# Reshaping a minibinder against ribosomal protein L7ae

The target is the 50S ribosomal protein L7ae: MSSSGNSSPSKNSFLPPKSRRRMRMTNKALSNLGMAMRAGKVITGDETVLKAVRQGKARLVLVAADASDNTKKKYRDKCSSYGVPLAEAFTRDSLGQALGKEERVIVAITDSGFANMIRGQLSQNTEVEYID

The starting design is a minibinder of 72 residues: NEMLERMEETLDKLIAIVQPPFFFYYGLKFGPEYGPLLSEEEKEEIMEKMNALLDIYEVLTNRKFEVQEAMQ

Co-folded model of the target and the binder:
């Protein structure tokens, strides 16, 4: 009867113990970021992102995890002040690559659908090595 | 080299093929016309379709990166 079958519970480990690994969840977020860019829903650049945060247009900000501590603090403070979710994730290289661009330290997603999907994908913090 | 350039070009075309169906499902789920009307089961099915397309996109983009690395 239950079409809601609660989706076979093992489907996700939910913010699991860090010992669990899942390849591709972080890459899925980068792939989704690339799709958001193709949809015209991503902006990048220091001044442009800060403006979007102040104007309430930014739905999620990503700061490269390999950015300097000063840079991360700057965006943490701004996003906190304006109530914008922020994640420190990926590298400058992988952010740029996902957008089809050079290195990028900071990006903002301006669409709530993409932001929600990417946030969910980021909460699955996994790393998996497949041996063949 | 010429083989690697052809591989990259083919991968670009395949990546472009994945995008329209992804945006179709995205519009169904997050668009104002159908999104509010979808059952939870329909939302899950659409999300599964989008995730499958993201998996394909990821494979293609990872392969493109490998080709680019081989070209330096």
């Amino acid at each position: 009867m239950s079409s809601s079958g609660n989706s076979s519970p093992s489907k996700n480990s939910f913010l699991p113990p860090k010992s669990r690994r899942r390849m591709r969840m972080t890459n899925k977020a980068l792939s989704n970021l690339g799709m958001a860019m193709r949809a015209g829903k991503v902006i990048t650049g220091d001044e442009t992102v800060l403006k979007a945060v102040r104007q309430g247009k930014a739905r999620l900000v990503l700061v490269a995890a390999d950015a300097s501590d000063n840079t991360k603090k700057k965006y943490r403070d701004k996003c906190s002040s304006y109530g914008v979710p922020l994640a420190e994730a990926f590298t400058r290289d992988s952010l740029g690559q996902a957008l089809g661009k050079e290195e990028r330290v900071i990006v903002a997603i301006t669409d709530s659908g993409f932001a929600n999907m990417i946030r969910g994908q980021l909460s699955q913090n996994t790393e998996v090595e497949y041996i063949d | 080299n010429e083989m690697l350039e052809r591989m990259e070009e083919t991968l670009d075309k395949l990546i472009a093929i994945v995008q329209p169906p992804f945006f179709f499902y995205y519009g169904l789920k997050f668009g104002p016309e159908y999104g509010p009307l979808l059952s939870e089961e329909e939302k899950e099915e659409i999300m599964e379709k989008m995730n499958a397309l993201l998996d394909i996109y990821e494979v293609l983009t990872n392969r493109k990166f490998e080709v680019q690395e081989a070209m330096q």

The site is a mostly helical surface of the target. Its hydrophobic residues include M35, A39, F114 and M117, and among its polar ones are N27, K28, S31, N32, R38 and the loop residue D111. Every structure here is a prediction, and every outcome is computed from such models rather than measured.

The binder meets this surface with two helices. Helix 1 brings Q19, F22 and F23 to the area around target M35, and Y26 and F30 to the area around target G113. On helix 2, M47 and M50 rest on target M117, while L54, D55, Y57 and E58 follow the target from N27 to M35. Farther along, binder F65 touches target Q97.

## Round 1: F30L

Swapping F30 on binder helix 1 for leucine is expected to hurt. The phenylalanine lies against target G113 and M117, whereas leucine reaches only G113. Both side chains are hydrophobic, so the difference probably comes from the ring's longer reach and broader face. F30 stays.

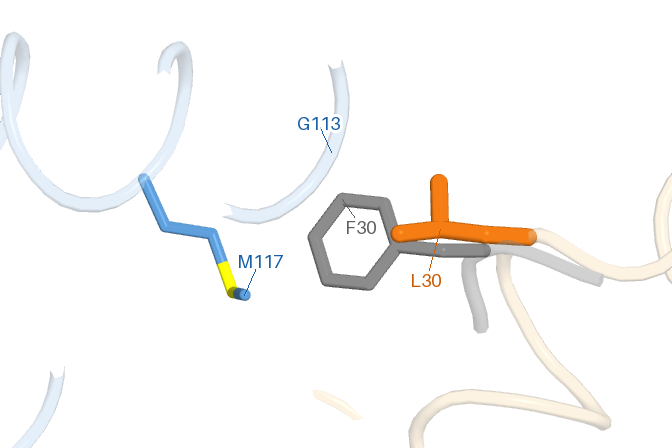
F30L beside target G113 and M117, with the old side chain in gray, the new one in orange and target residues in blue. Throughout, dashed lines are the polar contacts of just the one model drawn; the text goes by what most predictions agree on, which may be fewer bonds.

## Round 2: Y26K

With Y26K, one turn earlier on helix 1, predicted binding is far weaker. The tyrosine covers target G113, F114 and M117, and forms hydrogen bonds to D111 and the backbone of F114. Lysine could in principle pair with D111, but the variant has no reliable placement on the target. A flexible, charged chain may be a poor substitute for a flat ring here.

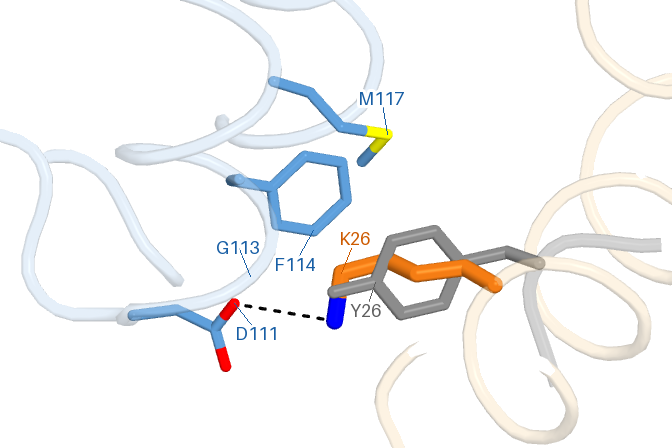
Y26K with target D111, G113, F114 and M117.

## Round 3: Y26D

The opposite charge, Y26D, is predicted to be strongly deleterious. Again the model cannot settle on a bound arrangement. Aspartate is probably too short to replace the tyrosine's packing, and it would bring a negative charge near both target D111 and a hydrophobic patch.

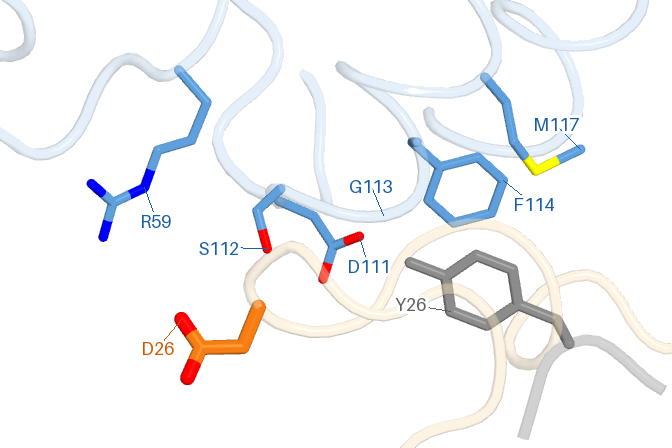
Y26D laid onto the earlier design's pose, near target D111, G113, F114 and M117.

## Round 4: F30A

F30A ranks lower than the starting design. Alanine keeps neither of the ring's contacts with target G113 and M117. Elsewhere, binder E58 shifts its packing from target N27 to T26. Together with the leucine result, this suggests that position 30 needs a large side chain to span the gap.

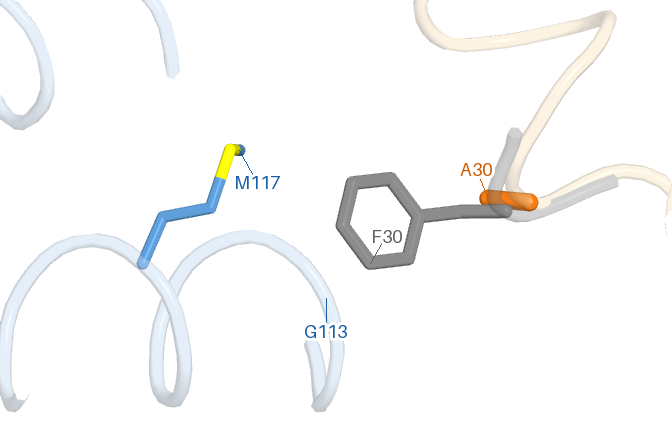
F30A with target G113 and M117.

## Round 5: L54Y

On helix 2, L54Y is computed to be highly unfavorable. Leucine nestles among target K28, S31 and N32, while the tyrosine variant cannot be positioned with confidence. The larger, polar-tipped ring may not fit that space. The starting sequence remains the best design so far.

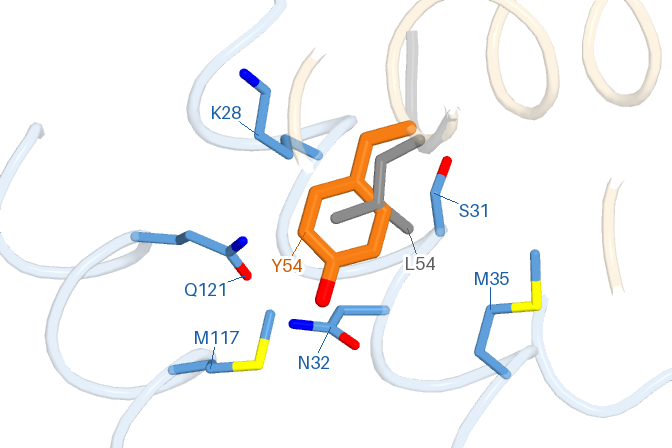
L54Y superimposed on the earlier design's pose, with target residues including K28, S31, N32 and M35.

## Round 6: Q19G

Removing a helix 1 side chain with Q19G is expected to help. Glutamine leans on target M35 and R38, whereas glycine only grazes M35. The contacts do not explain the gain, especially as glycine usually destabilizes a helix. One possibility is that the extra room lets neighboring residues settle more comfortably. Q19G is carried forward.

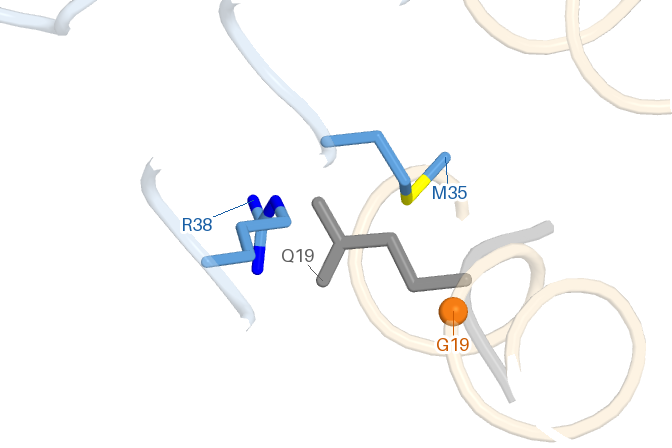
Q19G with target M35 and R38.

## Round 7: N51D

Added to the Q19G design, N51D on helix 2 is predicted to be neutral. Asparagine makes only glancing contact with target K28 and Q121. The aspartate gains a backbone hydrogen bond with K28, but no salt bridge appears, and binder Y26 loses its bond to the backbone of target F114. These changes may offset each other, and the swap is not kept.

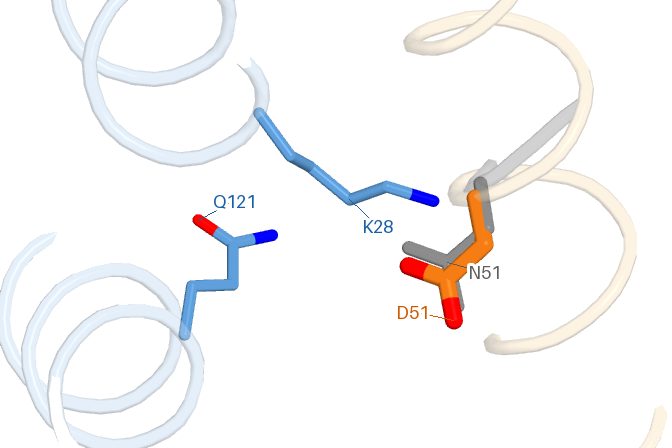
N51D with target K28 and Q121.

## Round 8: F22M

F22M on helix 1 ranks far below the best design so far. The phenylalanine touches target M35 and F114, linking two stretches of the site. With methionine, no dependable complex emerges. Hydrophobicity alone appears insufficient, and the stiffness and shape of the ring probably matter.

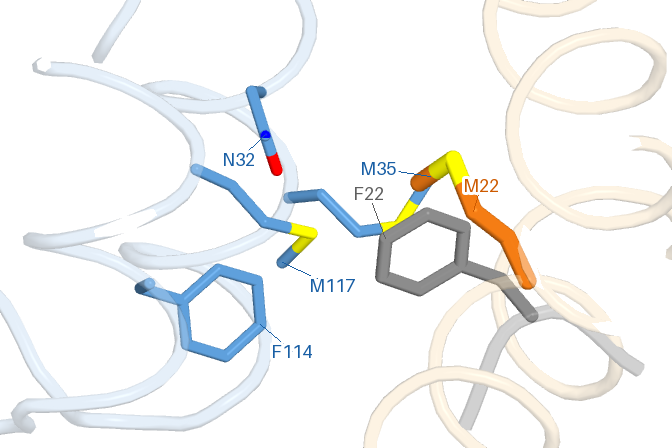
F22M laid onto the earlier design's pose, with target N32, M35, F114 and M117.

## Round 9: Y26I

Y26I is expected to hurt badly. Where tyrosine both packs and hydrogen bonds around target F114, the isoleucine variant yields no trustworthy pose. Since isoleucine is uncharged, charge cannot be the whole problem at position 26. Like lysine and aspartate, it lacks a ring that could lie flat over target G113.

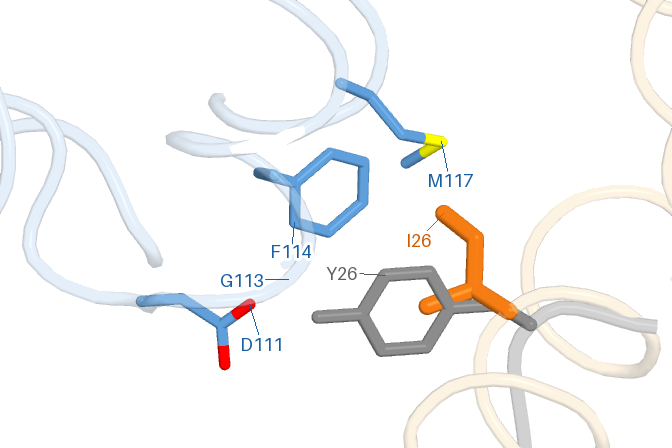
Y26I placed on the earlier design's pose, with target D111, G113, F114 and M117.

## Round 10: Y57M

Predicted binding is weaker with Y57M on helix 2. Tyrosine spans target S31 and M35, while methionine retains only M35. The loss also spreads: binder F23 no longer rests on target R38, and binder L54 gives up the contact with target M35 that it has in the best design so far. The broad ring may help seat both helices, and Y57 stays.

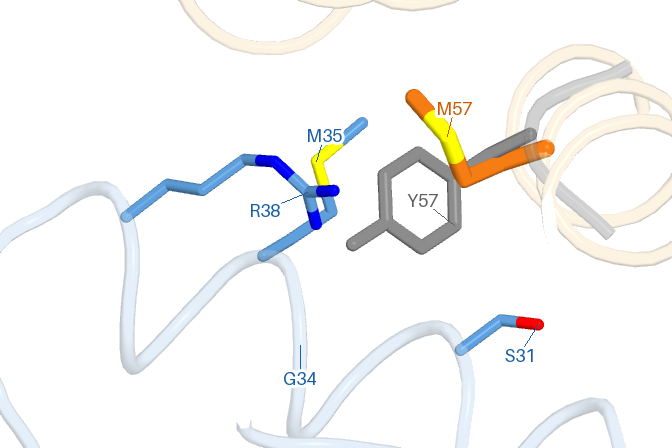
Y57M with target S31, G34, M35 and R38.

## Round 11: A16Y

A16Y on helix 1 leaves the ranking about unchanged. Alanine just brushes target R38, and the tyrosine variant forms a backbone hydrogen bond with it. Binder I15 gains a similar bond to R38, and binder V18 meets target M35, but binder L54 loses M35. New contacts at the edge need not add up to a better design, so A16 is retained.

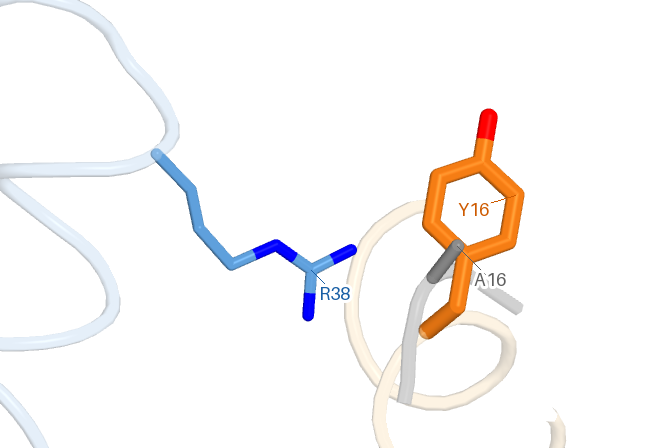
A16Y with target R38.

## Round 12: E58R

Reversing a helix 2 charge with E58R is computed to be unfavorable. In the best design so far, the glutamate only skims target R24, N27 and S31. Arginine makes fuller contact with N27, so packing does not account for the decline. A plausible cause is repulsion from the positive charges of target R24 and K28.

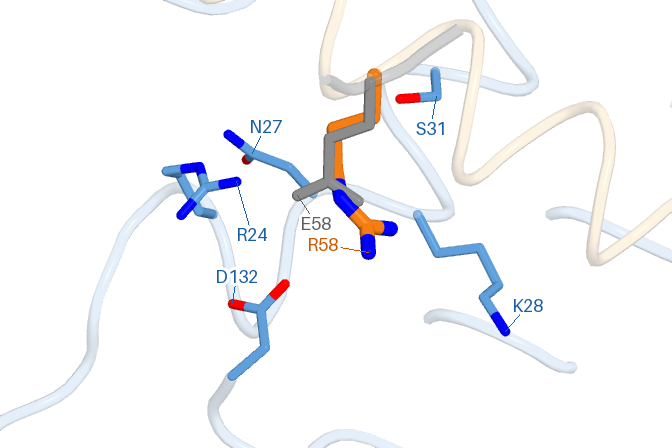
E58R with target residues including R24, N27, K28 and S31.

## Round 13: L54Q

L54Q is predicted to be severely deleterious. At this stage the leucine fits against target K28, S31, N32 and M35, and the glutamine variant has no convincing position. Although most of those neighbors are polar, their carbon atoms can still offer a nonpolar surface. Both swaps at position 54 are consistent with a need for a compact hydrophobic side chain.

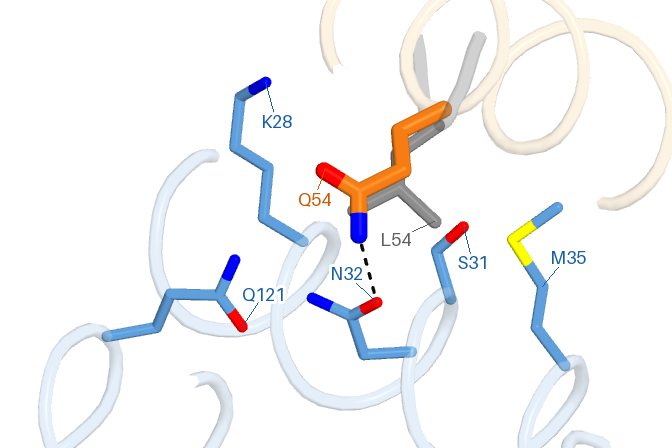
L54Q with target K28, S31, N32, M35 and Q121.

## Round 14: F23G

F23G on helix 1 ranks lower. The ring covers target M35, R38 and A39, while glycine makes no lasting contact. Binder Y26 also loses its hydrogen bond to the backbone of target F114. Unlike the glycine at position 19, this one appears to remove useful hydrophobic packing, and it is discarded.

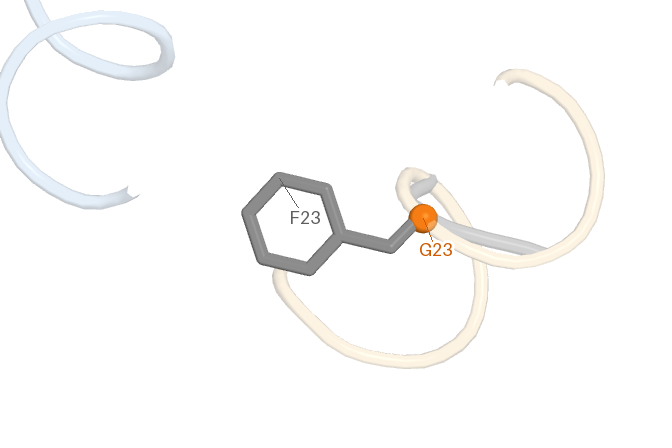
F23G, with the old binder laid onto the new pose and no target residue close enough to be drawn.

## Round 15: N51L

Predicted binding weakens with N51L. Leucine presses against target K28, where asparagine only lightly touches K28 and Q121, so the contacts offer no clear explanation. Because aspartate is tolerated and leucine is not, this helix 2 position may prefer a small polar residue. The best design so far still carries only Q19G.

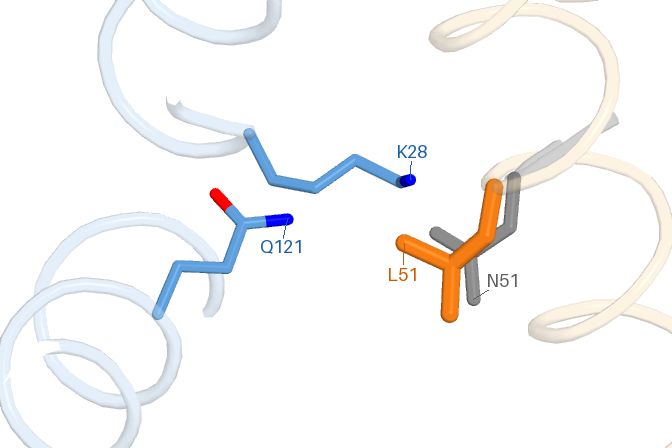
N51L with target K28 and Q121.

## Round 16: Y26H

Y26H is predicted to be beneficial. Histidine keeps the packing on target G113 and F114 and the hydrogen bond to the F114 backbone, but gives up the tyrosine's contacts with D111 and M117. Meanwhile, binder F22 gains target M117 and binder F23 gains target F114.

Unlike lysine, aspartate and isoleucine, histidine preserves a flat ring that can hydrogen bond. Its smaller size may let the neighboring phenylalanines move closer, and the bond to D111 appears dispensable. Y26H is kept.

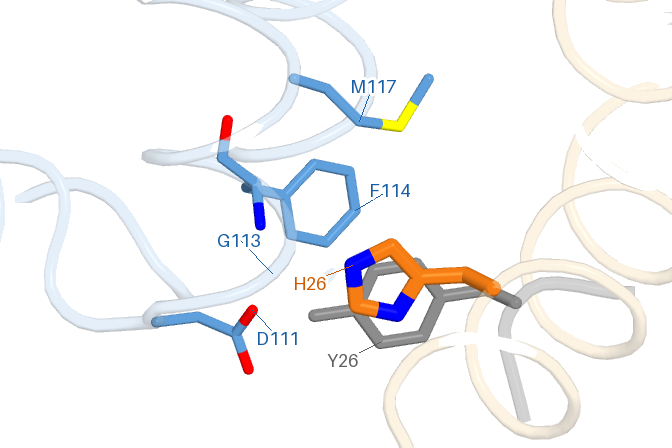
Y26H with target D111, G113, F114 and M117.

## The final design

The overall best design combines Q19G and Y26H. It ranks far higher than the start, and its interface is predicted with confidence.

Its sequence is: NEMLERMEETLDKLIAIVGPPFFFYHGLKFGPEYGPLLSEEEKEEIMEKMNALLDIYEVLTNRKFEVQEAMQ

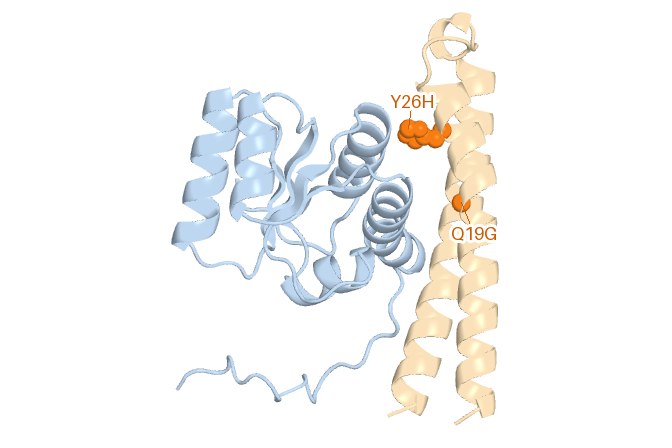
The final complex, with the target in pale blue, the binder in pale orange and the changes from the start, Q19G and Y26H, as orange spheres.

## What this target wants from a binder

The predictions favor a cluster of rings on binder helix 1. F22 and F23 cover the surface around target M35 and F114, and F30 reaches across target G113 and M117. Position 26 does best with a ring that can hydrogen bond, with histidine ahead of tyrosine. At position 19, glycine is preferred to glutamine despite touching the target less.

On helix 2, the predictions favor a compact hydrophobic leucine at 54, a broad tyrosine at 57, a small polar residue at 51 and glutamate over arginine at 58. The modelled interface also includes binder M47 and M50 on target M117, binder F65 on target Q97 and a salt bridge from binder D55 to target K28, although no swap tests their importance.

The swaps to avoid, according to these models, are above all those that remove the ring at 22 or 26 or put a bulky or polar side chain at 54. Losing the ring at 23, 30 or 57 also carries a cost, as does leucine at 51 or arginine at 58. Extra contact at the margins brings no predicted gain in these rounds, so the fit of the central side chains deserves attention first.